Variants of a minibinder against the Thermotogota LexA repressor

The target was the LexA repressor from Thermotogota.

Target sequence: MKKELTDRQKKILDFVLSYIDSHGYPPSIRDIARAFRITPRGAIVHLNALEKKGYLTRGKRARSIKVLNRSEAIRLPVVGTIAAGNAIEAIENPTEIIEVPKAMIKIGFDHFLLRVRGESMIEEHILDKDYVVIRKQNTANNGDIVAVLTNSNEATLKKIYIEPEKIILKPANSKMQPIELKPENVKILGKMVGVIRIYG

Starting binder sequence: MSDEELKKMSEEYVKRYEELMKKARETDDPEERKFIKEEAYVAYGNAYFGFGLMKNDKKLKEEIIKKAKKLYKKEEKLEEIAEKRRQ

Predicted complex (target, then binder):
């Protein structure tokens, strides 16, 4: 059982974790001191407390901090069945959150989940009630599976094919027809980068 | 993103489209030229995704789209000329 942290120690640990996630290496003592506007000695005192309480270890070399028992999961909002709602508002004020492995996300990008409804993507082995991980972005490449907004702010998955004067949104279901749109009428929420299926 | 930020993003993609079409005309290998042109068309399409997100200044949006379509027609004609010269 880990010992309880002070508010200051929680903030420093959170900074260390965030720094590692964004840079791929831990912050130096000077980075911490700068971020919290304290002396390097003050930063060392906090790090020693975190080490003594079992939250991290550190060596004598710069950037030697290693966080112990760190979470390998990240919490993502589900922008699921938003037929009556607003996709952007659901991301900012989620009613459903699912923890996903950090391996499914890309550092530096925002992500969210969609709950799949129907069979439009069944030929890509994406089934009704699956969760798909969406990397938030406004751009796409040919063949990407993208989350796009429909006329009623409903998010849906389609394969996208880009031509000079039209965009083809193709379901992965040979029984369904592609949709052709003018490029300026396509609103991309992001690219699908993963699928989660829960049997339960 | 503001309409001004979206305009800047889309203009960068339009510029990339123009640069790629020029590079394609200067590329002798037919397969390499094909790939460059496909990248150009993707850039052109991505500019329009930015245009589609612009909501506050409808007149500006229409003007930018008109300029992009004019450039597309110019590049199409230049490509026709280049293809004839390769034959």
């Amino acid at each position: 059982m880990k010992k309880e942290l002070t508010d200051r120690q929680k903030k420093i640990l959170d900074f260390v974790l965030s720094y590692i996630d964004s840079h791929g290496y831990p912050p130096s003592i000077r980075d911490i001191a700068r971020a919290f506007r304290i002396t390097p000695r003050g930063a060392i005192v906090h790090l020693n407390a975190l080490e003594k309480k079992g939250y991290l270890t550190r060596g004598k070399r710069a950037r030697s901090i290693k966080v112990l028992n760190r979470s390998e999961a990240i919490r993502l909002p589900v922008v699921g069945t938003i037929a009556a709602g607003n996709a952007i508002e659901a991301i900012e004020n989620p009613t459903e959150i699912i923890e996903v492995p950090k391996a499914m996300i890309k550092i530096g990008f925002d992500h969210f989940l969609l709950r799949v409804r129907g069979e439009s993507m069944i030929e890509e082995h994406i089934l009704d009630k699956d969760y798909v991980v969406i990397r938030k972005q406004n751009t796409a490449n040919n063949g990407d599976i993208v989350a796009v907004l429909t006329n009623s702010n409903e998010a849906t998955l389609k394969k996208i094919y880009i031509e000079p004067e039209k965009i083809i949104l193709k379901p992965a279901n040979s029984k369904m027809q592609p949709i052709e749109l003018k490029p300026e009428n396509v609103k991309i929420l992001g690219k699908m980068v993963g699928v989660i299926r829960i049997y339960g | 993103m503001s309409d001004e930020e979206l305009k800047k993003m889309s203009e960068e993609y339009v510029k990339r489209y123009e640069e790629l079409m020029k590079k394609a005309r200067e590329t002798d290998d037919p397969e390499e030229r094909k790939f460059i042109k496909e990248e150009a068309y993707v850039a052109y399409g991505n500019a329009y995704f930015g245009f589609g997100l612009m909501k506050n200044d409808k007149k500006l949006k229409e003007e930018i789209i008109k300029k992009a379509k004019k450039l597309y027609k110019k590049e199409e004609k230049l490509e026709e000329i280049a293809e004839k010269r390769r034959q």

All structures and binding changes described here were computed predictions, not experimental observations.

Round 1. The mutation Y41→F was made in binder helix 2, where the tyrosine lay against target P164. The predicted outcome was a large decline in binding. The variant could not be placed reliably on the target, and the starting design remained the parent sequence. Since only a hydroxyl was removed, a polar group on this ring may have mattered.

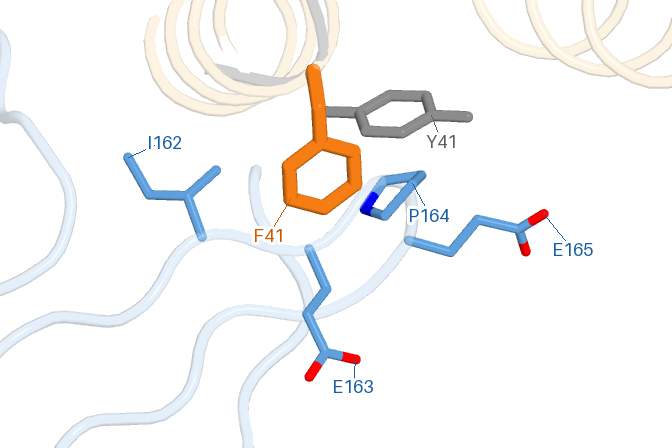
Y41→F laid onto the parent pose, with the old side chain gray, the new one orange and target I162, E163, P164 and E165 blue. Throughout, dashed lines are the polar contacts of just the one model drawn; only those that persist from model to model count as bonds in the text.

Round 2. Y13→S shortened a side chain in binder helix 1 that rested on target T139. With this mutation, the binder was predicted to bind far less tightly. No dependable complex emerged, and Y13 was kept. Serine was probably too small to cover the threonine.

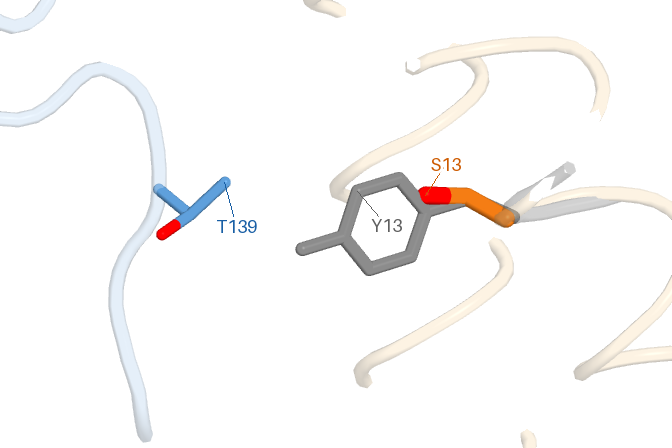
Y13→S overlaid on the parent pose beside target T139.

Round 3. Y13→L, Y44→W and G52→K were combined. Binder Y13 contacted target T139, while Y44 grazed target P164 and G52 skimmed target E184 and K187. With these introduced, the modelled affinity fell sharply. The binding mode became uncertain and the set was dropped. Either the lost ring at 13 or the added bulk at 44 and 52 could have been responsible.

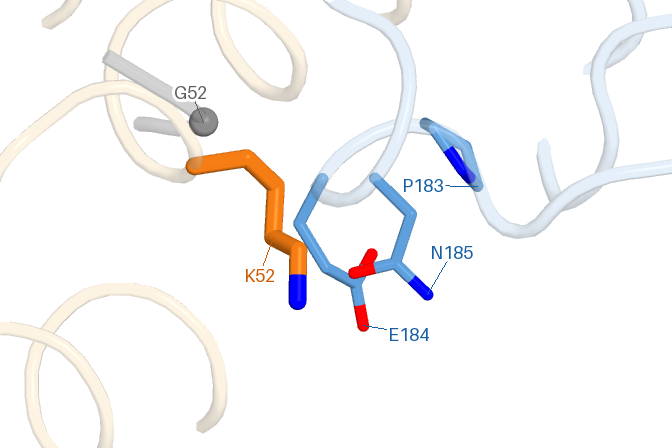
G52→K overlaid on the parent pose near target P183, E184 and N185.

Round 4. K69→N removed a charge in binder helix 3 that only brushed target E184. The prediction marked this as probably a neutral change. N69 made no lasting contact with the target, suggesting that the lysine had contributed little in this design. The parent sequence kept K69.

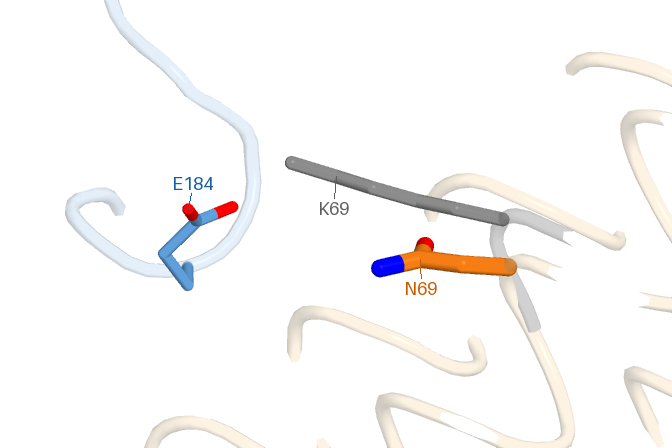
K69→N shown with target E184.

Round 5. The binder received N46→H, Y48→A and I65→L. N46 had touched target T139 and hydrogen-bonded to the backbone of target A140, Y48 had covered target P183 and E184, and I65 had just reached that glutamate. The computed result was a steep decline in binding. The variant had no well-defined placement and was discarded. A disturbed backbone hydrogen bond or lost cover over the proline were plausible causes, though neither was isolated.

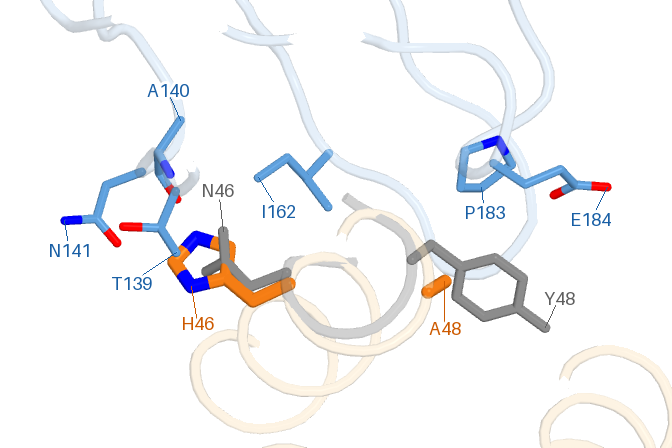
N46→H and Y48→A overlaid on the parent pose near target T139, A140, P183 and E184.

Round 6. Y41→K exchanged the binder ring on target P164 for a flexible, charged chain. With lysine there, the binder appeared in the model to bind much less tightly. Its position on the target was unresolved, and Y41 stayed. Proline often stacks against aromatic rings, so polarity without a flat face was probably insufficient.

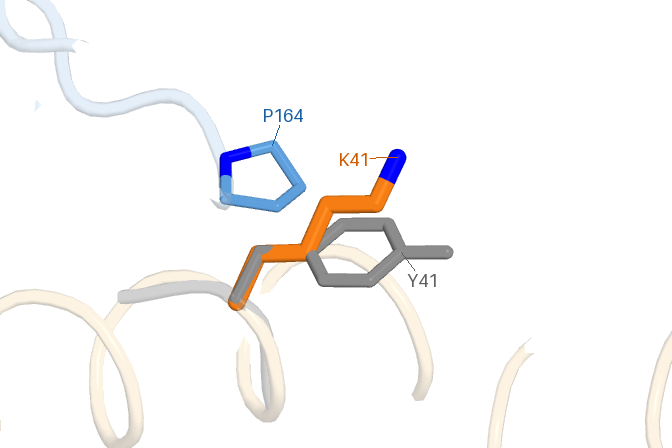
Y41→K overlaid on the parent pose beside target P164.

Round 7. F49→I altered the helix 2 residue that sat on a hydrophobic patch formed by target I160, I162, I167, V186 and I188. With isoleucine introduced, the predicted affinity rose, and the variant became the parent sequence. I49 contacted target I167 and P183. Elsewhere, binder Y13 gained a hydrogen bond to target T139, and binder Y72 lost contact with target E165. Removing the bulky ring may have let the helix settle more comfortably.

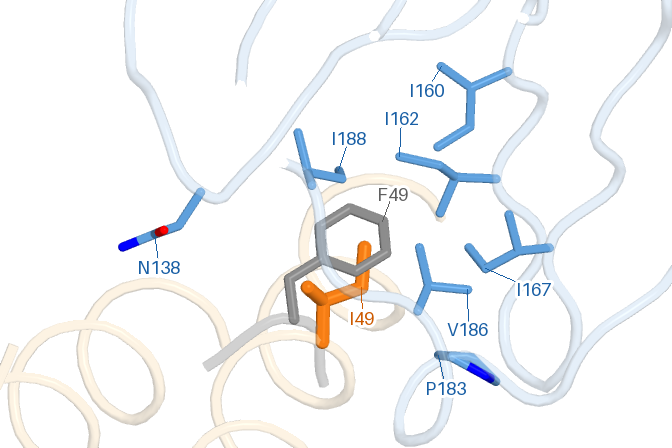
F49→I among target I160, I162, I167, P183, V186 and I188.

Round 8. G45→Q, G52→P and K55→A were made together. Binder G45 lightly touched target I162, E163, P164 and P183, G52 grazed target E184, and the loop residue K55 lay near the like charge of target K187. The prediction pointed to a much worse binder. No credible complex was obtained, and the set was dropped. Crowding by glutamine or helix distortion by proline may have outweighed any relief of charge repulsion.

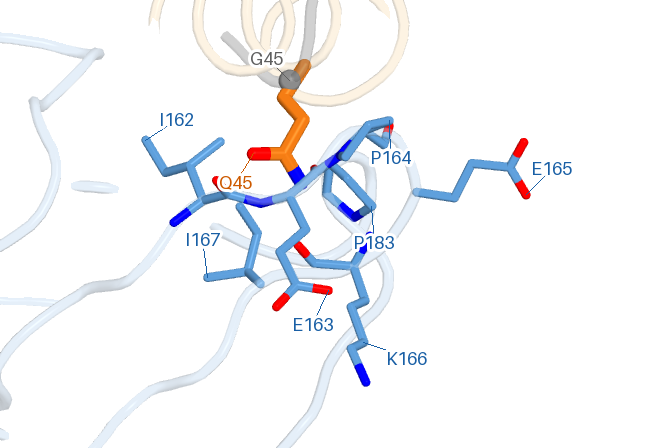
G45→Q overlaid on the parent pose near target I162, E163, P164 and P183.

Round 9. I49→Y placed a phenol ring where the binder's isoleucine had met target I167 and P183. The outcome was a large predicted loss of binding. The variant could not be positioned with confidence, so I49 was retained. Tyrosine probably restored unwelcome bulk while bringing a hydroxyl into a nonpolar patch.

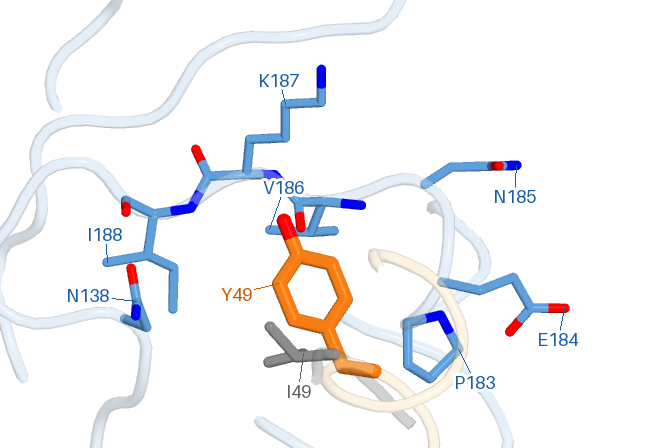
I49→Y overlaid on the parent pose near target P183, V186 and I188.

Round 10. F35→R, I49→M and I64→L were combined. Of the original binder residues, only I49 consistently touched the target, at I167 and P183. With these mutations, the binder was expected to bind more tightly, and all three entered the parent sequence. M49 kept those contacts and added target I162, V186 and I188, while R35 and L64 stayed off the interface. Binder Y48 gained a hydrogen bond to target E184, and Y13 lost its bond to target T139. Methionine's flexible reach was a plausible explanation, but its effect was not separated from those of the other mutations.

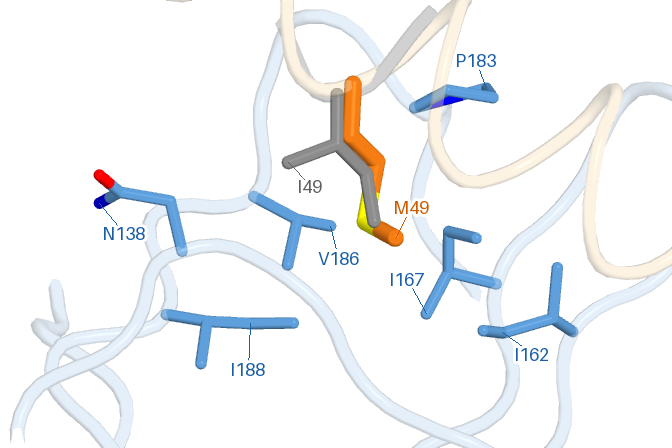
I49→M among target I162, I167, P183, V186 and I188.

Round 11. M1→N changed the binder's first residue, which made glancing contact with target N138. With asparagine introduced, the computed affinity held about steady, and M1 was kept. N1 hydrogen-bonded to target N138, but such a bond at a chain end may have done little more than replace bonds to water.

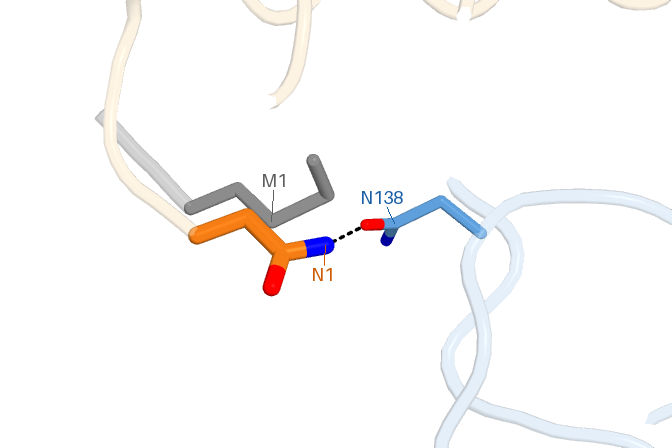
M1→N shown with target N138.

Round 12. M49→L replaced the binder side chain spanning target I162, I167, P183, V186 and I188. The variant was predicted to be a far worse binder. It lacked a reliable bound arrangement, and M49 remained. Hydrophobicity alone was apparently not enough: leucine branches at a different carbon from isoleucine and lacks methionine's slender reach, so its shape may have fitted poorly.

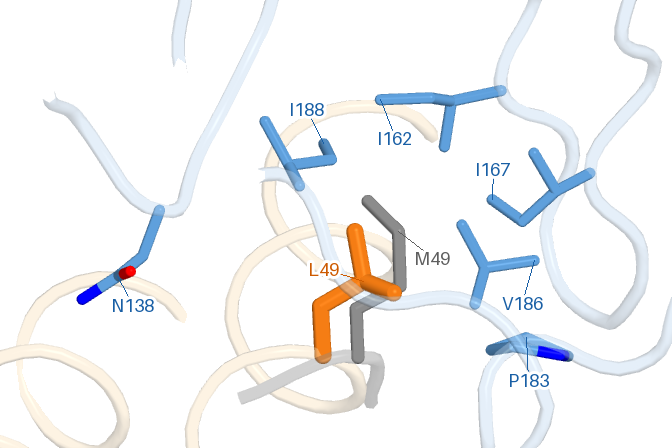
M49→L overlaid on the parent pose among target I162, I167, P183, V186 and I188.

Round 13. The binder received N46→L, Y48→H and G52→H. N46 had contacted target T139 and bonded to the target A140 backbone, Y48 had lain on target P183 and E184 with a hydrogen bond to the latter, and G52 had skimmed that glutamate. The modelled outcome was a severe decline in binding. The complex was poorly defined and the set was discarded. Leucine's side chain cannot form the asparagine's hydrogen bond, although either histidine could also have contributed.

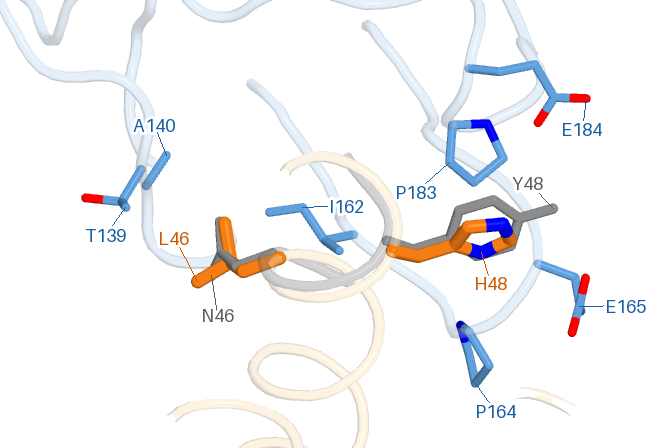
Y48→H and N46→L overlaid on the parent pose near target T139, A140, P183 and E184.

Round 14. Y41→H substituted a smaller ring at the binder position facing target P164. With histidine, the binder was predicted to bind about as tightly as before, and the parent sequence kept Y41. H41 still rested on the proline. Together with rounds 1 and 6, this suggested a need for both a ring and a polar group, although the contacts did not explain the polar requirement.

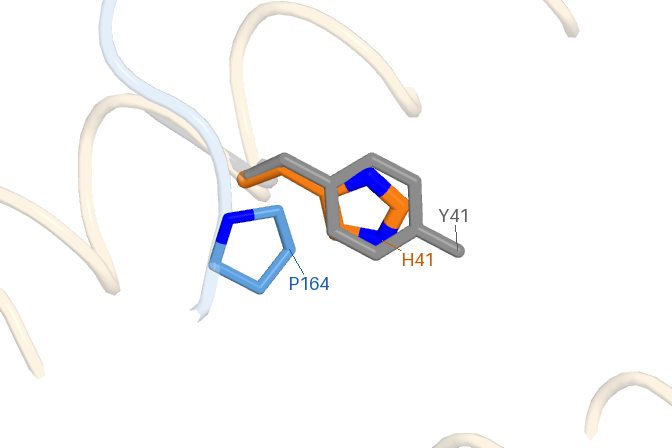
Y41→H shown with target P164.

Round 15. Y48→L removed the binder tyrosine that covered target P183 and E184 and hydrogen-bonded to the glutamate. Following this mutation, the binder was predicted to bind much more strongly, and L48 was carried forward. The leucine contacted only target P183. Binder M1 and L6 now pressed against target N138, and binder I65 against target E184, while M49 lost contact with target I162 and I188. A compact nonpolar side chain may have let the surrounding helices seat better, outweighing the lost hydrogen bond.

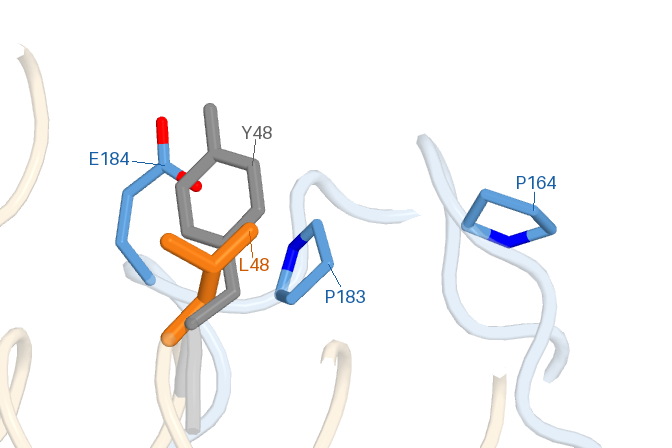
Y48→L shown with target P164, P183 and E184.

The round 15 variant was the best overall and was predicted to bind far better than the starting design. It carried F35→R, Y48→L, F49→M and I64→L.

Final binder sequence: MSDEELKKMSEEYVKRYEELMKKARETDDPEERKRIKEEAYVAYGNALMGFGLMKNDKKLKEELIKKAKKLYKKEEKLEEIAEKRRQ

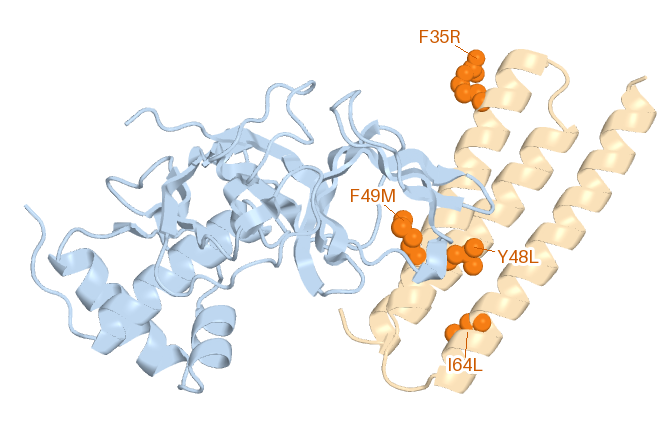
The final complex, with the target pale blue, the binder pale orange and side chains that differ from the start as orange spheres.

The predictions favored an interface carried by binder helix 2. In the confidently modelled final complex, M49 lay on target I160, I167, P183 and V186, with L48 beside it on the same proline. Both positions were best served by aliphatic side chains of particular shapes: leucine at 48, and methionine or isoleucine at 49. Position 41, facing target P164, favored a polar ring, either tyrosine or histidine. Binder Y13 and N46 covered target T139, with N46 also bonding to the target A140 backbone. Around this core, binder M1, L6 and L53 met target N138, binder Y44 and Y72 met target P164, and binder I65 and K69 met target E184, the lysine through a salt bridge.

The predictions disfavored leucine or tyrosine at 49, phenylalanine or lysine at 41, and serine at 13. They also supported keeping N46 and the small G45 and G52, though more tentatively, because those residues were changed only in combination with others.